Mutating a helical minibinder against a VapC family toxin

The starting design was a 69-residue minibinder that laid two helices against a bacterial VapC family toxin, from a type II toxin-antitoxin system. All structures and binding effects here came from computation rather than experiment.

Target: MIILDTHTLIWFIMNDVKLSNNAKKLVVSSEAVFVSVATLWEIAIKMSIGKLSLDGDFDDLFPAQLLANELKVLPIHVDHLSQVSQLPLHHRDPFDRLIIAQGMVENMPIISRDAAFDAYPVKRIW

Starting design: QESLRRIREDLEEEEREFREYYRYLLARAKSEEEREEIRENYRFMRKVFELEFKKLRKMEEKARREREQ

The first helix covered target Trp41 and Ile45 with Phe18 and Tyr21, while its acidic residues paired with target Lys46, Lys51 and Arg92. The second set Met45 and Val48 against a hydrophobic surface including target Leu98, and reached the loop around target Leu89. Below, residues belong to the binder unless marked as the target's.

Checked in silico, Arg6Tyr, Ile7Lys and Phe49Tyr looked like a major downgrade. Arg6 had lain against target Arg92, Ile7 against target Leu89, and Phe49 just within reach of target Pro94 and Phe95. The variant could not be placed reliably, so its contacts offered no explanation.

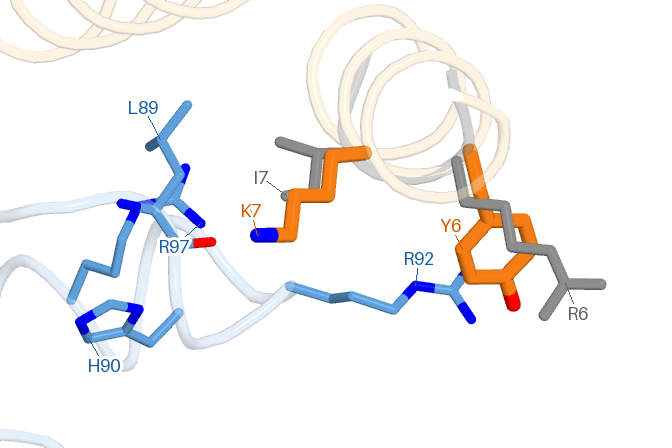
Ile7Lys and Arg6Tyr overlaid on the earlier pose near target Leu89 and Arg92, with old side chains gray, new ones orange and target residues blue. In every panel, a dashed line is a polar contact in that particular model; only those that persist from model to model count as bonds in the text.

For the Glu17Arg, Lys47Glu and Glu52Leu variant, predicted affinity fell sharply, and no dependable pose emerged. Glu17 and Glu52 had formed salt bridges with target Lys51 and Arg97, while Lys47 touched target Leu81. Removing acids that faced positive charges was a plausible cause.

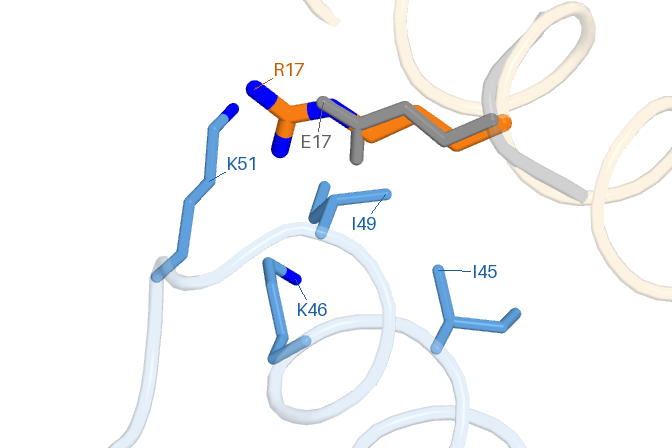
Glu17Arg overlaid on the earlier pose near target Ile49 and Lys51.

In silico, Asp10Asn, Glu14His and Lys55Arg lowered affinity. Asn10 and His14 still touched the target but gave up salt bridges to target Arg92 and Lys46. Arg55 kept a hydrogen bond to the backbone of target Leu87 and lost the one to target Val84. These polar losses may have added up, and the starting design remained the current lead.

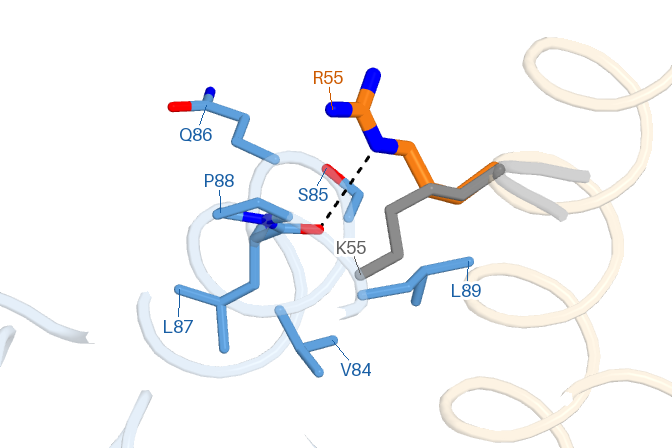
Lys55Arg beside target Val84, Leu87 and Leu89.

As a variant of the current lead, Glu2Met, Phe18Leu and Phe44His gave a much stronger predicted binder. Met2 reached target His90 and Arg92, where glutamate had made no lasting contact. Leu18 covered target Trp41 and Ile45 as phenylalanine had. His44 let go of target Leu81 but stayed against target Ile76 and hydrogen-bonded to its backbone, something a phenyl ring cannot do. Ile38 also settled against target Trp41. No mutation could be credited alone, and all three were carried forward in the new lead.

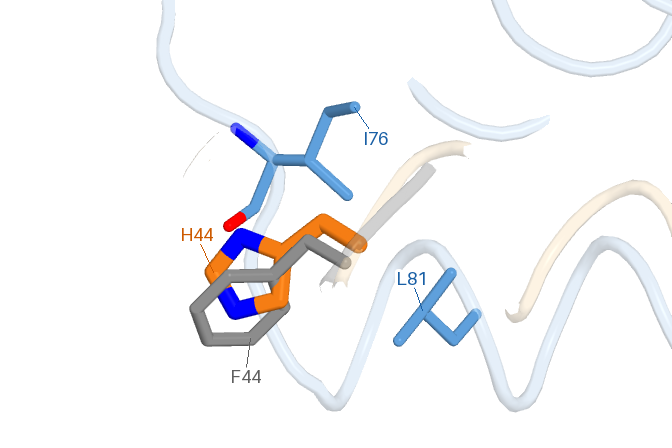
Phe44His beside target Ile76 and Leu81.

Ile7Leu, Lys55Gln and Met59Ala left the design a weaker binder in the model. Leu7 gained contact with target Arg92, but Met2 and Asp10 lost their hold on it. Gln55 kept only the backbone hydrogen bond to target Leu87, and neither it nor the small Ala59 covered target Leu89 as their predecessors had. A looser hold on this loop may explain the decline.

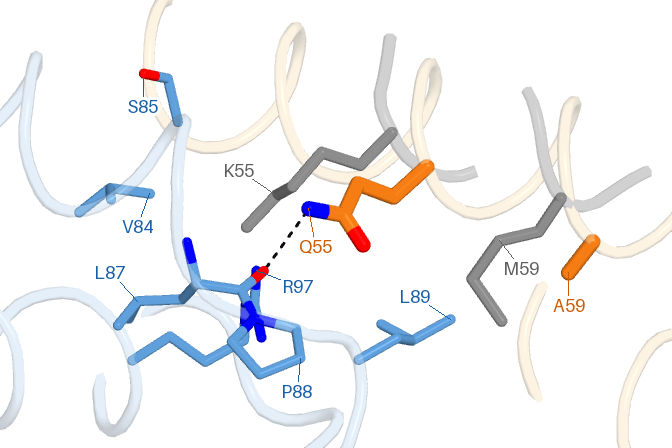
Lys55Gln and Met59Ala near target Leu87, Leu89 and Arg97.

The Leu18Tyr, Leu25Ser and Lys47Glu form was predicted to grip the target far less tightly. Tyr18 and Glu47 retained their predecessors' partners, but Ser25 no longer reached target Trp41, and Met45 slipped off it too. Uncovering that broad aromatic ring was a likely cost.

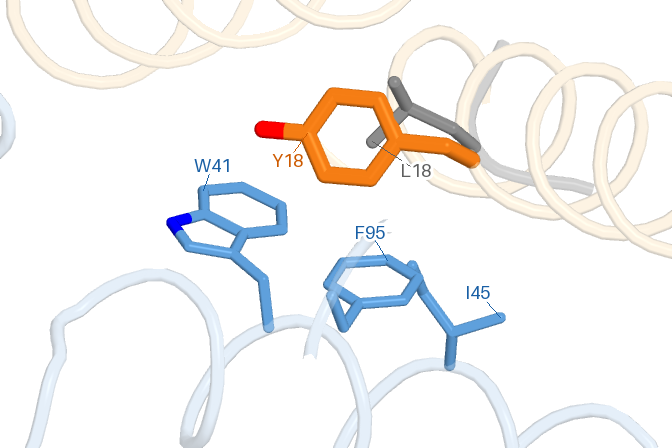
Leu18Tyr beside target Trp41, Ile45 and Phe95.

Glu14Met, Arg28Ser and Leu56Gln looked like a severe downgrade when checked in silico. They removed an acid near target Asp93 and Pro94, a salt bridge to target Asp59, and a hydrophobic partner for target Leu89, respectively. Without a trustworthy pose, the damage could not be traced.

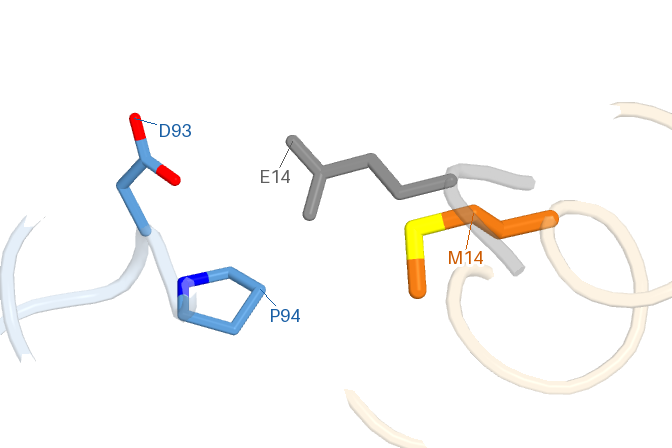
Glu14Met overlaid on the earlier pose near target Asp93 and Pro94.

With Met2Leu, Glu13Asp and Val48Thr, computed affinity fell. Leu2 traded target His90 for target His91, and Thr48 touched target Val84 as well as target Leu98, bringing a hydroxyl to a greasy surface. Asp13 lost the salt bridge to target Lys51, suggesting that the right charge also needed glutamate's reach.

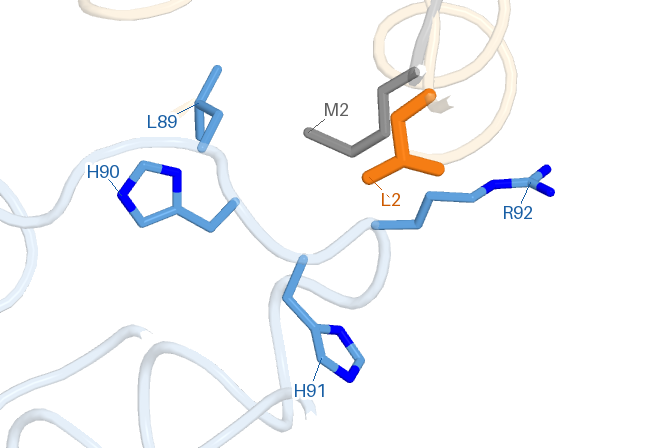
Met2Leu beside target His90, His91 and Arg92.

Arg6Glu, Met45Leu and Glu52Gly were expected to lower affinity greatly. Glu6 removed a like-charge pairing with target Arg92 but found no stable partner. Leu45 added target Ala38 and Ile76 to its contact with target Trp41. Gly52, however, surrendered both the salt bridge to target Arg97 and the packing on target Pro94, and glycine also tends to destabilize helices.

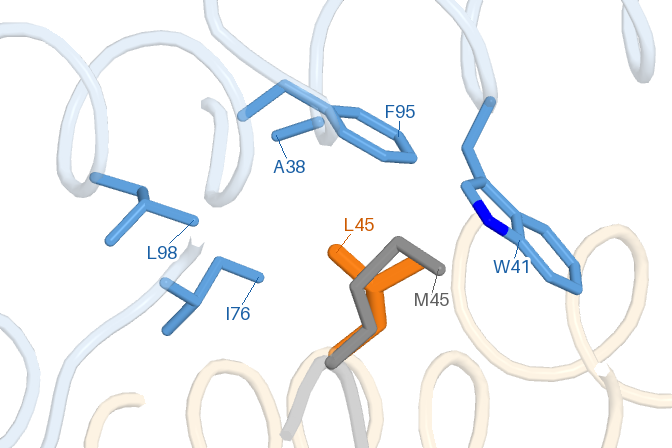
Met45Leu among target Ala38, Trp41 and Ile76.

Relative to the current lead, Leu11Trp, Tyr42Ile and Met45Phe made a far weaker predicted binder. Leu11 had rested on target Pro94 and Met45 on target Trp41, which Tyr42 only grazed. Larger rings at positions 11 and 45 may have crowded the interface, though the pose was too uncertain to tell.

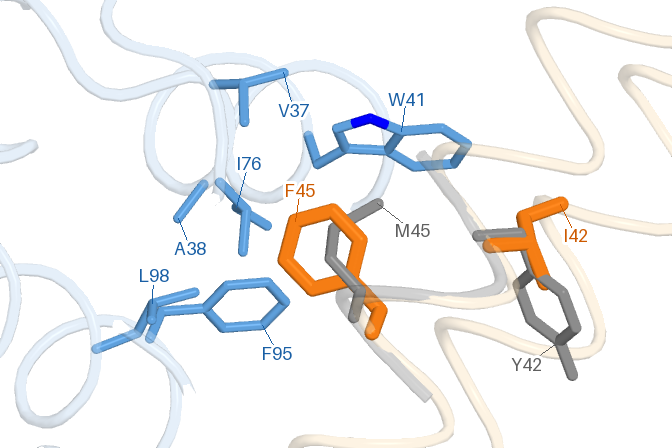
Met45Phe and Tyr42Ile overlaid on the earlier pose near target Trp41 and Phe95.

Asp10Tyr, Tyr21Val and Lys47Arg left the modelled binding much weaker. Tyr10 spread over target Arg92, Asp93 and Pro94 at the price of a salt bridge, and Glu13 lost its pairing with target Lys51. Val21 fell short of target Ser48, while Arg47 stayed on target Leu81. The added packing apparently could not offset these losses.

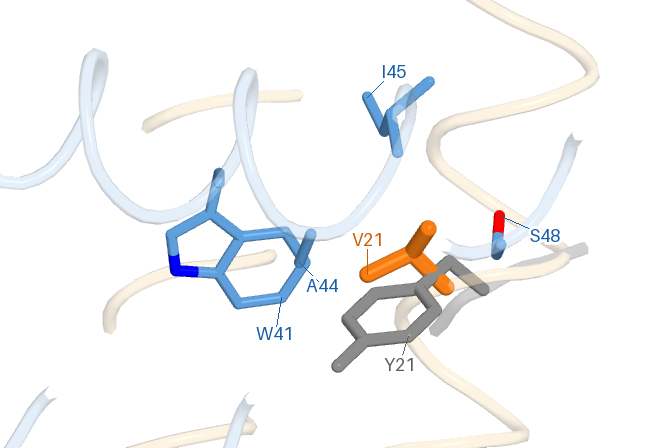
Tyr21Val beside target Trp41, Ala44, Ile45 and Ser48.

The Leu18Arg, Tyr22Arg and Leu25Phe form gripped much less tightly in the prediction and had no convincing pose. All three original residues had lain against target Trp41, with Leu18 also on target Ile45. Charged arginines probably suited this hydrophobic patch poorly.

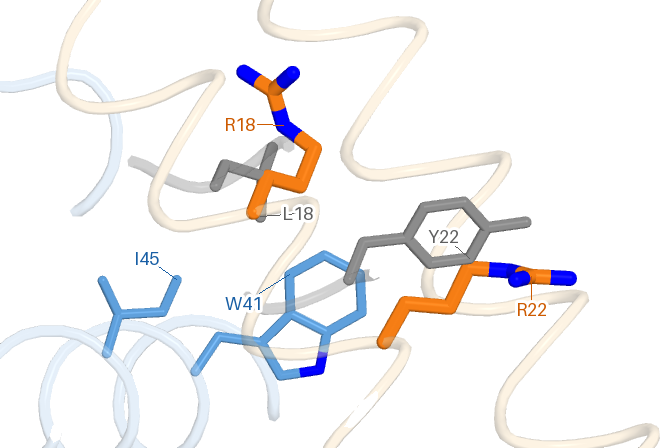
Leu18Arg and Tyr22Arg overlaid on the earlier pose near target Trp41 and Ile45.

Checked in silico, Glu14Arg, Met45Leu and Lys55Gln looked like an upgrade. Glu14 had sat near the like-charged target Asp93, whereas Arg14 formed salt bridges with it and target Glu42, despite the nearby positive target Lys46. Leu45 nestled among target Ala38, Trp41, Ile76 and Phe95. Gln55 kept the backbone bond to target Leu87, lost that to target Val84, and replaced a likely repulsion from target Arg97 with a hydrogen bond. Asp10 lost its salt bridge along the way.

This variant became the current lead. Both Met45Leu and Lys55Gln had appeared in losing variants, which showed why a group's result cannot be assigned to each member.

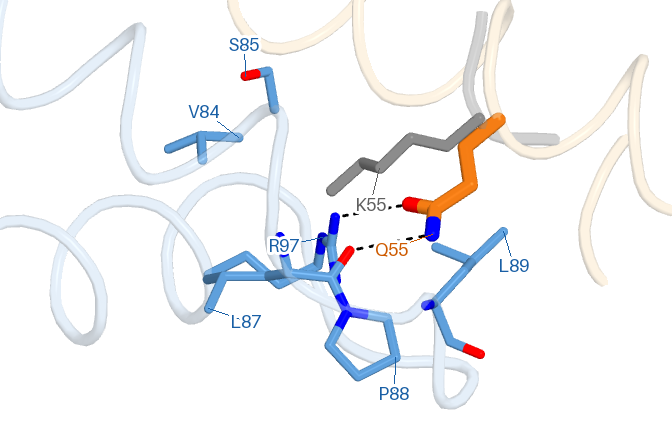
Lys55Gln beside target Val84, Leu87, Leu89 and Arg97.

For the Glu13Arg, Leu51Glu and Glu52Lys variant, predicted affinity dropped steeply, with no reliable placement. Positive side chains replaced the acidic partners of target Lys51 and Arg97, and an acid replaced the leucine on target Val84 and Ser85. Charge repulsion was a reasonable suspect.

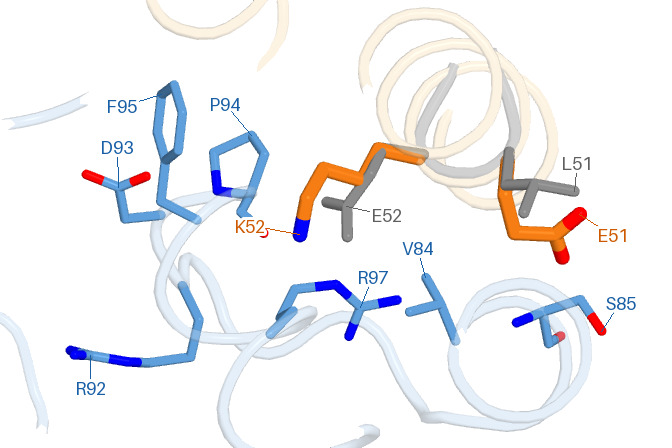
Glu52Lys and Leu51Glu overlaid on the earlier pose near target Val84, Ser85 and Arg97.

In silico, Ile7Val, Leu45Ile and Gln55Leu lowered affinity greatly and left the pose unresolved. Ile7 had held no consistent contact. Isoleucine branches closer to the backbone than leucine and may have fitted poorly beside target Trp41, while Leu55 could not reproduce glutamine's hydrogen bonds to target Leu87 and Arg97.

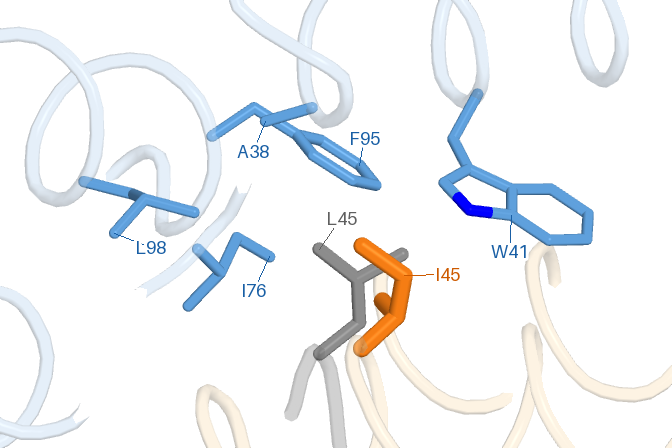
Leu45Ile overlaid on the earlier pose near target Ala38, Trp41, Ile76 and Phe95.

As a variant of the current lead, Tyr21Trp, Ile38Tyr and Glu52Trp gave a weaker predicted binder. Trp21 kept tyrosine's partners, but Tyr38 only brushed target Trp41, which Ile38 had packed against. Trp52 stayed on target Pro94 and Arg97, reached target Leu89 and hydrogen-bonded to the backbone of target Arg92. That wider footprint may not have repaid the lost salt bridge to target Arg97.

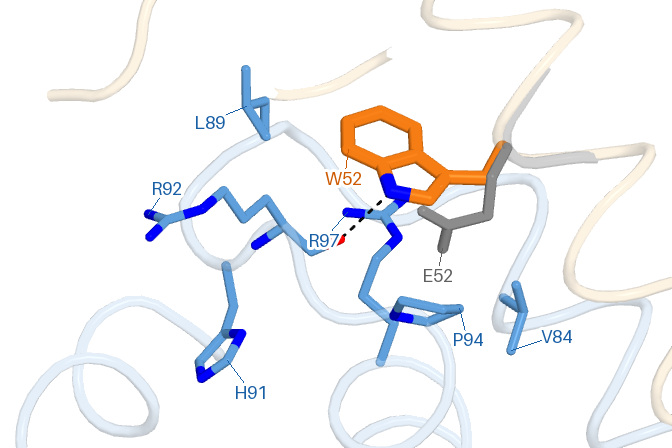
Glu52Trp among target Leu89, Arg92, Pro94 and Arg97.

The best design overall combined Glu2Met, Glu14Arg, Phe18Leu, Phe44His, Met45Leu and Lys55Gln. It had a confidently modelled interface and was predicted to bind far better than the start, although Met2 was no longer among its steady contacts.

Final design: QMSLRRIREDLEERERELREYYRYLLARAKSEEEREEIRENYRHLRKVFELEFKQLRKMEEKARREREQ

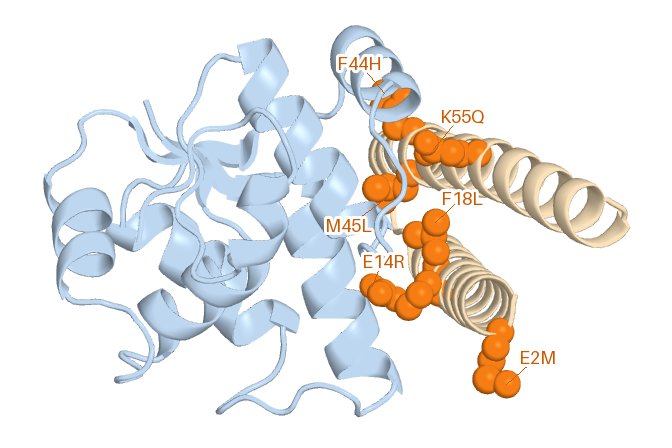
The final complex, with the target pale blue, the binder pale orange and side chains that differ from the start as orange spheres.

The predictions favored hydrophobic cover for target Trp41 and its neighbors, supplied by Leu18, Tyr21, Tyr22, Leu25, Ile38 and Leu45. Leu11, Val48 and Phe49 extended that cover over target Pro94, and Met59 over target Leu89. Around it they favored matched polar groups: glutamates at 13 and 17 for target Lys51, glutamate at 52 for target Arg97, arginine at 14 for target Glu42 and Asp93, and His44 and Gln55 for the backbone of target Ile76 and Leu87. With the caveat that every mutation was tested in company, they disfavored removing or reversing those glutamates' charges, placing small polar or charged residues over target Trp41, and adding aromatic bulk at the expense of a salt bridge.